# Designing a minibinder for a putative ATP-dependent RNA helicase

The target is a putative ATP-dependent RNA helicase from Ecdysozoa, possibly a single domain of it.

Target sequence: MGKTAVFVLATLQQLDPVDGQVSVLVMCHTRELAFQISKEYERFSKYLPSVRVGVFFGGMNISNDEKLLKSSCPHVVVATPGRALALVRSRKLQLKHIKHFVLDECDKMLEQLDMRRDVQEIFRNTPHEKQVMMFSATLSKDIRPVCLKFMQDVITPNSLHPSHTTPPLGQPASLSRSPASVLRG

Starting minibinder: MSKFSKALLEFLDELLDFVEDAEKKGYDVRVAVIVVDDDDDDDTLRAALRIIRSWLRRWRRRR

Here is the predicted structure of the unmutated complex.
């Protein structure tokens, strides 16, 4: 099972598909990653025939994306930020029903100013009430305290972040942490 | 602090402002940061999945 399967399976479990409503938005920084994620969604949703997956990224004709959104609105959208924002600004992609917002490899996506600005504007077009998941391979010591201010959890299931203040891994992430990150194994 | 770290912190500050505004208006917004690596073994990834499923299930019950 690859790292992509983690959020794909988790979001599909929560999905309650409604025609004409995008409820899951997954953002990633490359066309290749967007395609890979969409294939994982298609693979795991194969036995969920009412679930539709759309993948949107730059380098292809935007009119195809607009046609798909009009004729066969997906429940799950996987997209790169620039194309997603273009579709939002043109009112072709409606985010008002988003329940789950996922940033995959968020450190790479947010590192580029233009892409970060696009993600910020997209995020502001989503509802207040939702779940946000940000996936990263590492979490720097500078960022960890900011994450903890949300009263949200940093989920580290097997290893410690590279950090001057984090002790060596002593226990799996399934041990006593905040209520949001503590699970029975 | 690197240019990369500053950029990520600016995004997280805006996210914090968004969460505070949403909570002031009575909305439930929840944020999780998940640290997983492509090199993590299957047991680790399954543990992450179990943690996330439980986290999402608690949110669903509120709705």
């Amino acid at each position: 099972m690859g790292k992509t399967a983690v959020f794909v399976l988790a979001t599909l479990q929560q999905l309650d598909p409604v025609d004409g409503q995008v409820s899951v938005l997954v953002m990633c920084h490359t066309r290749e990653l967007a395609f890979q994620i969409s294939k994982e969604y298609e693979r795991f949703s194969k036995y969920l025939p009412s679930v539709r997956v759309g993948v949107f990224f730059g380098g292809m004709n935007i009119s195809n994306d607009e046609k798909l959104l009009k004729s066969s609105c997906p429940h799950v959208v996987v997209a790169t930020p620039g194309r997603a924002l273009a579709l939002v600004r043109s009112r072709k992609l409606q985010l008002k029903h988003i329940k789950h917002f996922v940033l995959d490899e968020c450190d790479k996506m947010l590192e580029q100013l233009d892409m970060r600005r696009d993600v910020q504007e997209i995020f502001r077009n989503t509802p207040h009430e939702k779940q946000v998941m940000m996936f990263s391979a590492t979490l720097s010591k500078d960022i960890r305290p900011v994450c903890l201010k949300f009263m949200q959890d940093v989920i580290t299931p097997n290893s410690l972040h590279p950090s001057h203040t984090t002790p060596p891994l002593g226990q799996p992430a399934s041990l006593s942490r905040s209520p949001a990150s503590v699970l029975r194994g | 602090m690197s240019k990369f770290s500053k950029a990520l912190l600016e995004f997280l500050d805006e996210l914090l402002d968004f969460v505070e505004d949403a909570e002031k208006k009575g909305y439930d917004v929840r944020v999780a940061v998940i640290v997983v690596d492509d090199d993590d073994d299957d047991d680790t990834l399954r543990a992450a999945l179990r943690i996330i499923r439980s986290w999402l299930r608690r949110w669903r019950r509120r709705r």

Every structure and binding effect described here is predicted by computation, not measured.

## 1. L15I + R30Y + I51Q

What happens when both binder helices and its strand change?

Result: Predicted binding is about the same, so the parent sequence stays. Ile15 keeps the target's Phe123 but loses Phe150. Tyr30 preserves the backbone hydrogen bonds to target Lys130 and Val132 and adds contact with Gln131 and Pro179. Gln51, like the isoleucine, rests against target Ile155.

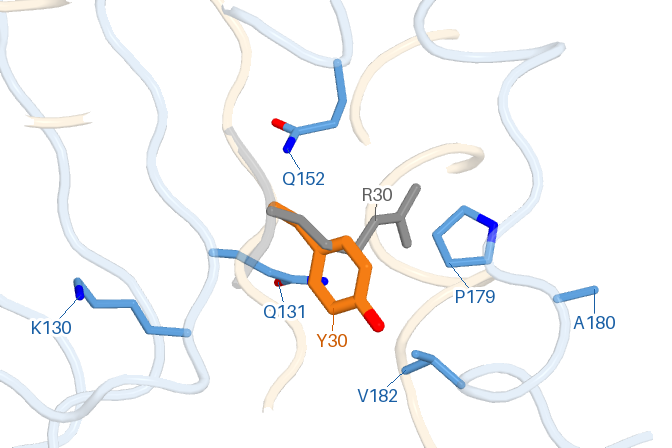
R30Y near target Lys130, Gln131 and Pro179, with the old side chain gray, the new one orange and target residues blue. In every panel, a dashed line is a polar contact in that particular model; the description keeps to bonds found in a majority of the models.

## 2. V29T

Does a hydroxyl on the binder's strand matter?

Result: Expected binding is essentially unchanged, and the swap is dropped. Valine only grazes the target, whereas the similarly shaped threonine hydrogen-bonds to the backbone of target His128. An extra hydrogen bond need not pay, perhaps because it replaces one to water.

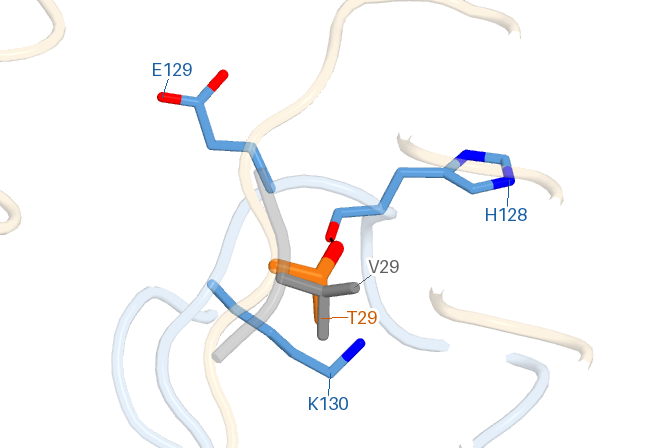
V29T beside target His128, Glu129 and Lys130.

## 3. F11L + L12I + L16I + R30L

What do these aliphatic replacements do?

Result: The mutant is predicted to bind far more weakly, and it cannot be placed reliably. In the parent sequence, first-helix Phe11 sits among target Leu103, Leu110, Val119, Gln120 and Met134, while Leu12 and Leu16 meet Phe150. Disturbing this largely hydrophobic face is a plausible cause.

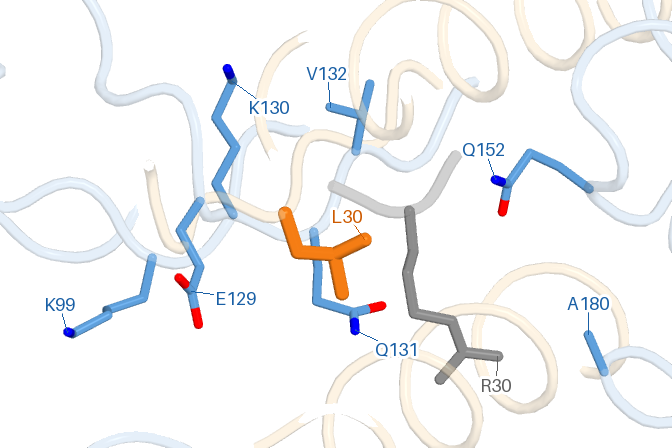
R30L, overlaid on the parent's pose, near target Lys130, Gln131 and Val132.

## 4. A32L + D38F + W55N

How do swaps in strand, loop and second helix combine?

Result: A weaker binder is expected, with an uncertain pose. The original Ala32 pairs its backbone with target Val132 and Met134, Asp38 touches Lys3, and Trp55 covers Gln131 and Met133. Crowding by leucine or loss of the tryptophan ring could be responsible.

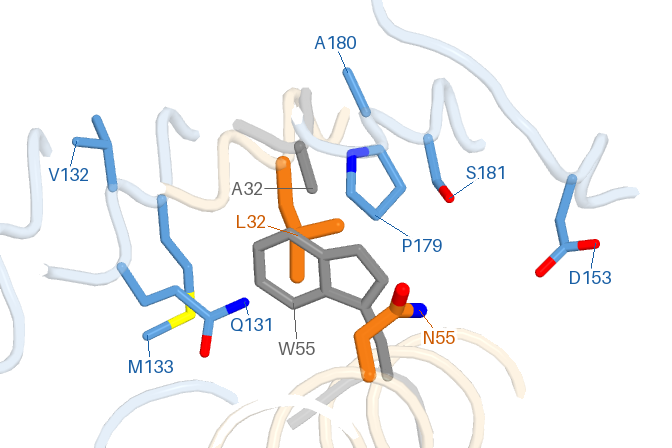
A32L + W55N near target Gln131, Val132 and Met133.

## 5. F11W + Y27W + I34Y + D40T

What follows from adding aromatic bulk?

Result: This mutant is predicted to bind more weakly, and no dependable pose emerges. Besides Phe11, it replaces Tyr27, which lies against target His128 and Glu129, Ile34, against Met133, Phe135 and Ile155, and Asp40, hydrogen-bonded to Asn158. The larger rings may not fit.

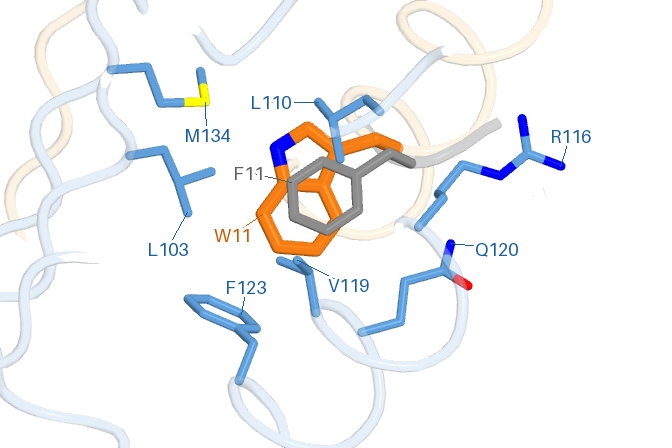
F11W among target Leu103, Leu110, Val119 and Met134.

## 6. L15V + L16G + I51Q + S54E

What if the first helix gets smaller side chains and the second more polar ones?

Result: The mutant is expected to be a stronger binder and becomes the parent sequence. Val15 keeps target Phe123, but it and Gly16 largely give up Phe150. Gln51 still meets target Ile155, and Glu54 has no lasting partner.

Elsewhere, binder Ala7 reaches target Leu110, Glu23 hydrogen-bonds to Gln152 and Val31 pairs with the Asp153 backbone, while Asp40 lets go of Asn158. The binder may settle better overall, but no single swap can be credited.

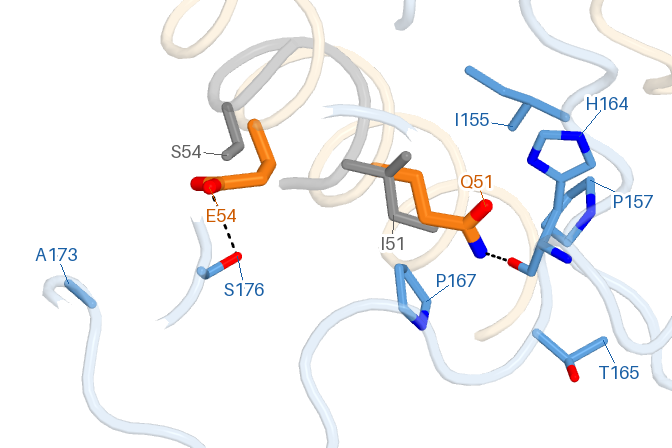
I51Q + S54E near target Ile155 and Pro157.

## 7. V36Q + R53N + R60N

How do amide side chains fare at these positions?

Result: Predicted binding is much weaker, with no trustworthy pose. The parent's Val36 ends the strand against target Lys3, Phe135 and Pro157, a mostly nonpolar spot that may suit glutamine poorly. Asparagine may also be too short to reach target Gln13 and Gln14 as Arg53 and Arg60 do.

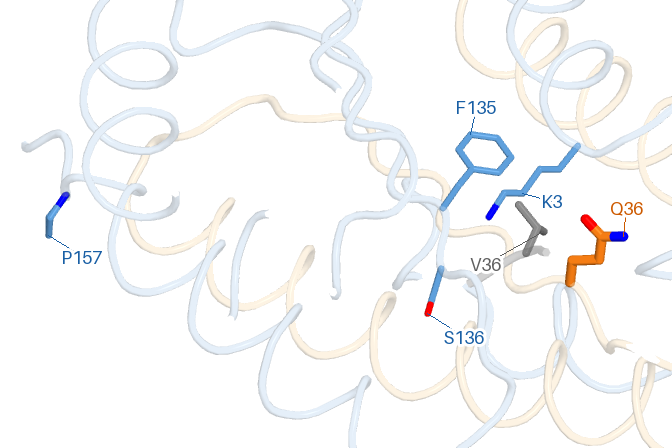
V36Q beside target Lys3, Phe135, Ser136 and Pro157.

## 8. L9K + F11I + D21L + I52L

What comes of these swaps across both helices?

Result: A far weaker binder is expected. Lys9 keeps target Val146 but loses Ile143. Ile11 loses target Leu103, Val119 and Met134, suggesting an underfilled pocket, and Leu21 cannot make the aspartate's hydrogen bond to His128. Position 52 trades target Phe135 for Ala10, Met133 and Ile155.

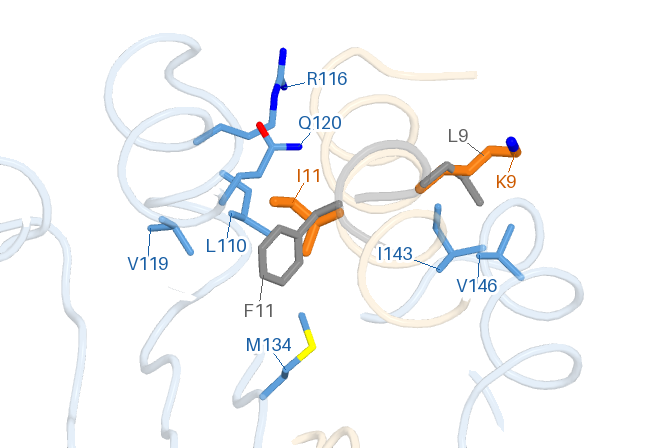
F11I + L9K near target Leu110, Val119, Ile143 and Val146.

## 9. F11V + F18Q + A22V + I34D

What happens when the first helix and the strand change together?

Result: The mutant is predicted to bind much more weakly, and its placement is unresolved. It removes the Phe11 ring and that of Phe18, which lies against target Phe123, His128 and Lys130, and enlarges Ala22 beside His128. Asp34 would bring a charge to the nonpolar patch around target Phe135, probably at a cost.

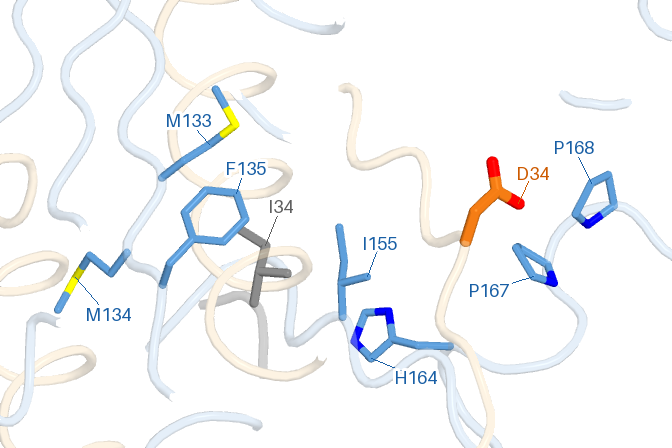
I34D, overlaid on the parent's pose, near target Met133, Phe135 and Ile155.

## 10. D28N + V29T + I52L

How do two familiar swaps behave alongside D28N?

Result: This mutant is predicted to bind more tightly and is the new parent sequence. Asn28 keeps its backbone pairing with target Lys130 and adds a hydrogen bond to Glu129, possibly helped by shedding a negative charge. Thr29 bonds to the backbone of target His128, and Leu52 moves from Phe135 to Ala10 and Met133.

V29T alone had no clear predicted effect, and I52L also appeared in mutant 8, so context seems to matter.

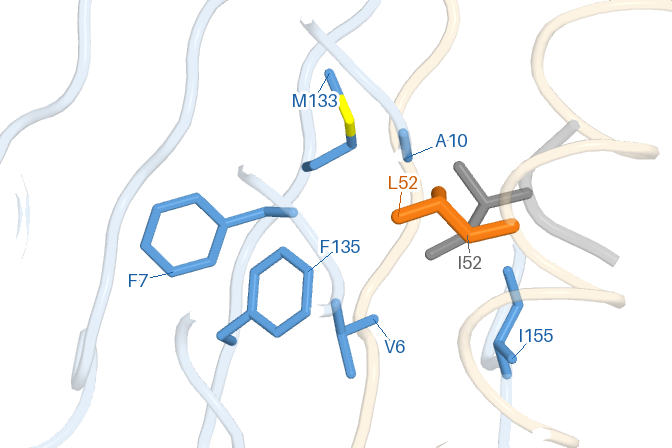
I52L among target Ala10, Met133 and Phe135.

## 11. F11A + D38K + E54F

What does removing one ring, adding another and reversing a charge do?

Result: Weaker binding is predicted. Ala11 touches only target Leu110 and Arg116, vacating most of the pocket. Lys38 stays by target Lys3 and ends a like-charge approach to Glu105, while Phe54 finds no consistent partner. The missing Phe11 ring is the likeliest explanation.

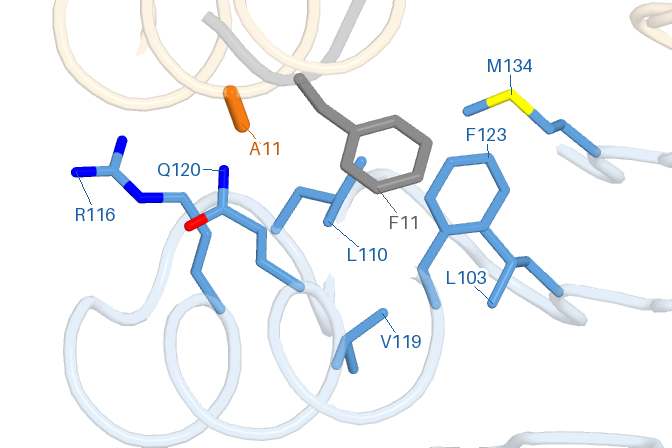
F11A among target Leu103, Leu110, Arg116 and Met134.

## 12. F11L

What does leucine do here on its own?

Result: The mutant is expected to be a much weaker binder. Leu11 retains target Leu110 and Met134 but loses Leu103, Val119 and Gln120. This single swap isolates position 11: being hydrophobic is apparently not enough, and the pocket seems to need phenylalanine's size and flat shape.

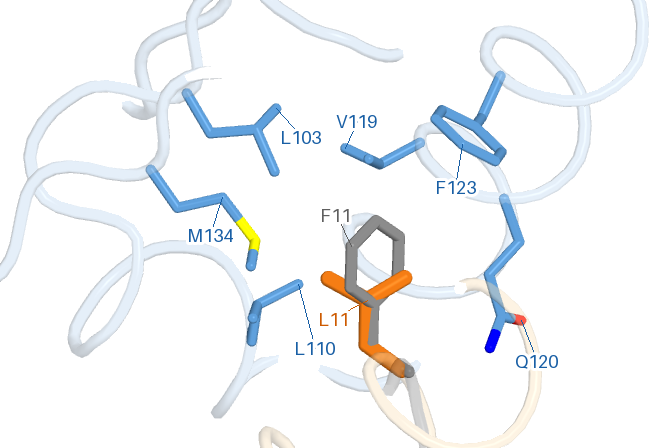
F11L among target Leu103, Leu110, Val119 and Met134.

## 13. I34Y + L52Q + R58K

What if the strand gains a ring and the second helix an amide?

Result: Binding is predicted to be far weaker, and the pose is unreliable. In the parent sequence, Ile34 and Leu52 both lean on target Met133, while Arg58 has no regular contact. A bulky tyrosine and a polar glutamine may disrupt that shared hydrophobic patch.

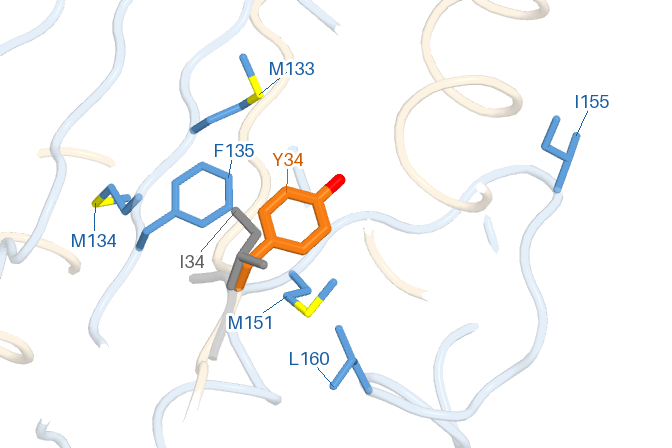
I34Y near target Met133, Phe135 and Ile155.

## 14. F4G + E20L + T44D + W55S

What is the effect of these swaps, two of them at aromatic positions?

Result: A much weaker binder is expected. Gly4 nearly abandons the phenylalanine's contacts with target Cys106, Asp107 and Glu111. Ser55 still hydrogen-bonds to target Asp153 but loses Gln131 and Ile155. Asp44 keeps target Pro157 and adds Asn158, and Leu20 stays clear. The lost aromatic surface probably matters most.

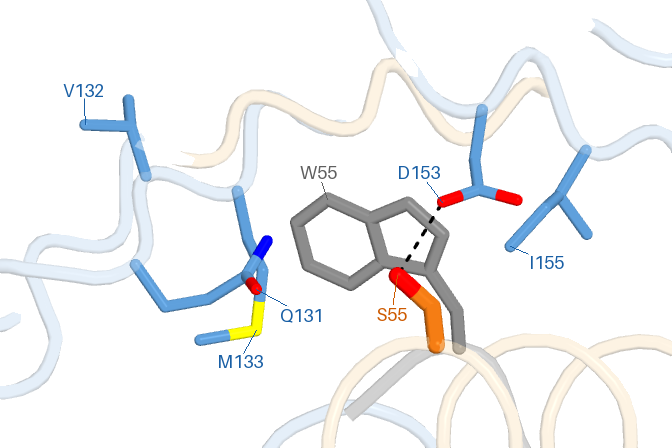
W55S near target Gln131, Asp153 and Ile155.

## 15. S5D

Does a negative charge early in the first helix make a difference?

Result: Tighter binding is predicted, and this mutant becomes the parent sequence. Like serine, Asp5 hydrogen-bonds to target Ser140 and touches Ile143, while binder Val31 and Ala32 lose contact with Asp153. The contacts do not explain the gain. Aspartate may accept a stronger hydrogen bond or stabilize the start of the helix.

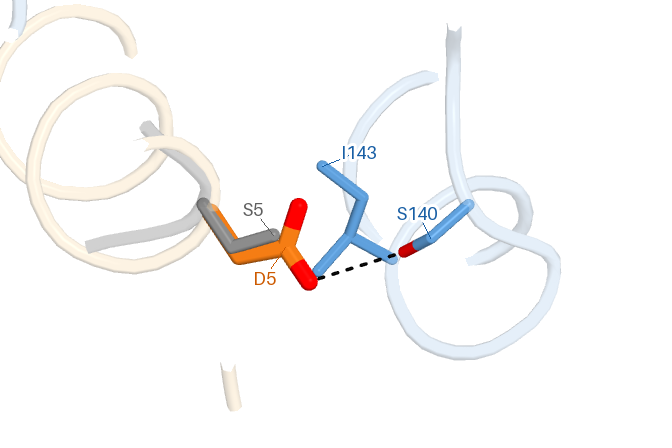
S5D beside target Ser140 and Ile143.

## 16. V33L

What does a longer side chain do in mid-strand?

Result: Predicted binding hardly changes, so valine stays. Leu33 keeps target Met134 and Met151 and the backbone bonds to Asp153 and Ile155. It adds Leu139 and Val154, while binder Trp55 loses Ile155. The site seems to have room for either residue.

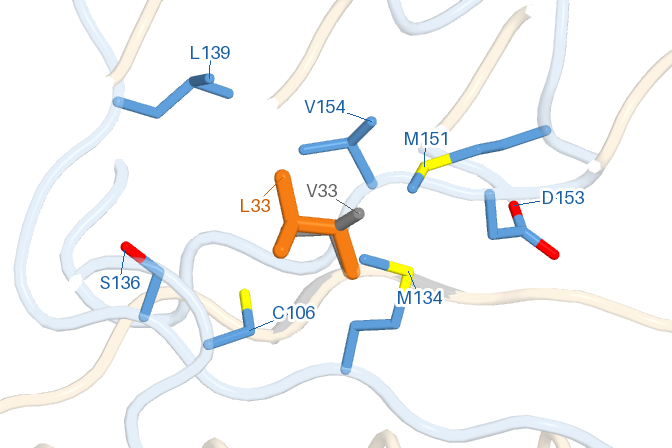
V33L among target Met134, Leu139, Met151 and Val154.

## 17. F11H + I34N + V36S + R62M

How do polar residues fare at nonpolar positions?

Result: The mutant is predicted to bind far more weakly, with no credible pose. Histidine replaces the pocket-filling Phe11, and asparagine and serine replace strand residues that cover target Phe135. Burying these polar groups is probably costly. The original Arg62 has no persistent target contact.

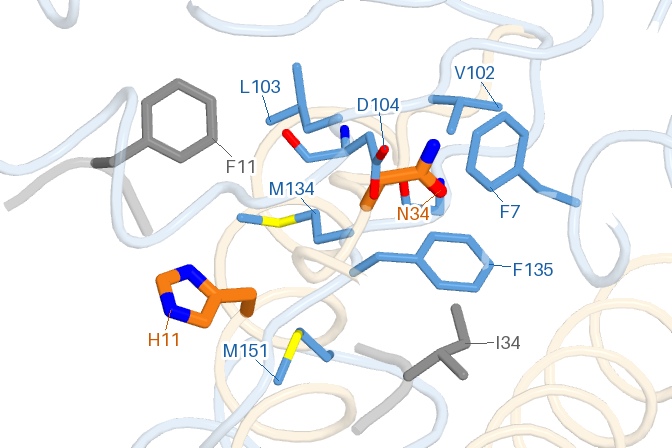
I34N + F11H, overlaid on the parent's pose, near target Leu103, Met133, Met134 and Phe135.

## What this target wants from a binder

The best design is mutant 15, carrying S5D + L15V + L16G + D28N + V29T + I51Q + I52L + S54E. It is expected to be a far stronger binder than the starting design, and its interface is predicted with confidence.

Final sequence: MSKFDKALLEFLDEVGDFVEDAEKKGYNTRVAVIVVDDDDDDDTLRAALRQLREWLRRWRRRR

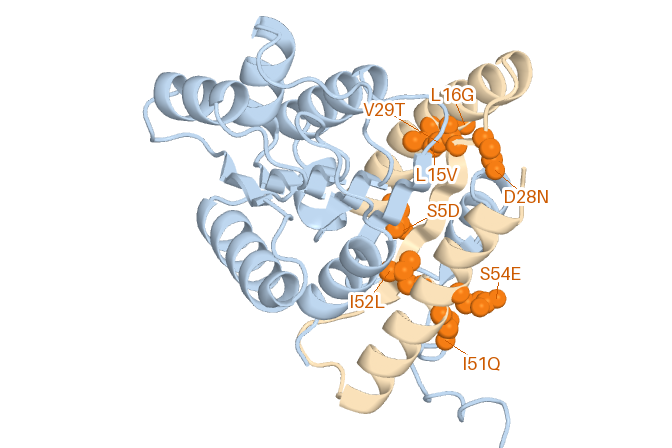
The final complex, with the target pale blue, the binder pale orange and side chains that differ from the start as orange spheres.

On the first helix, the predictions favor phenylalanine at binder position 11, in the pocket around target Leu103, Leu110, Val119 and Met134. Every mutant that replaces it is predicted to bind more weakly, though only leucine is tested alone. Aspartate is favored over serine at position 5, and positions 15 and 16 can be small.

The predictions also favor a strand, binder residues 28 to 36, whose backbone pairs with target residues 130 to 136 and 152 to 155. Position 33 takes valine or leucine. Evidence from combined swaps supports hydrophobic Ile34 and Val36, aromatic Phe4, Phe18 and Trp55, and Asn28, Thr29 and Leu52 as a set.

The changes to avoid, as far as these predictions go, are shrinking the aromatic anchors, enlarging Phe11 or Ile34, and putting polar or charged groups against the target's Met133 and Phe135.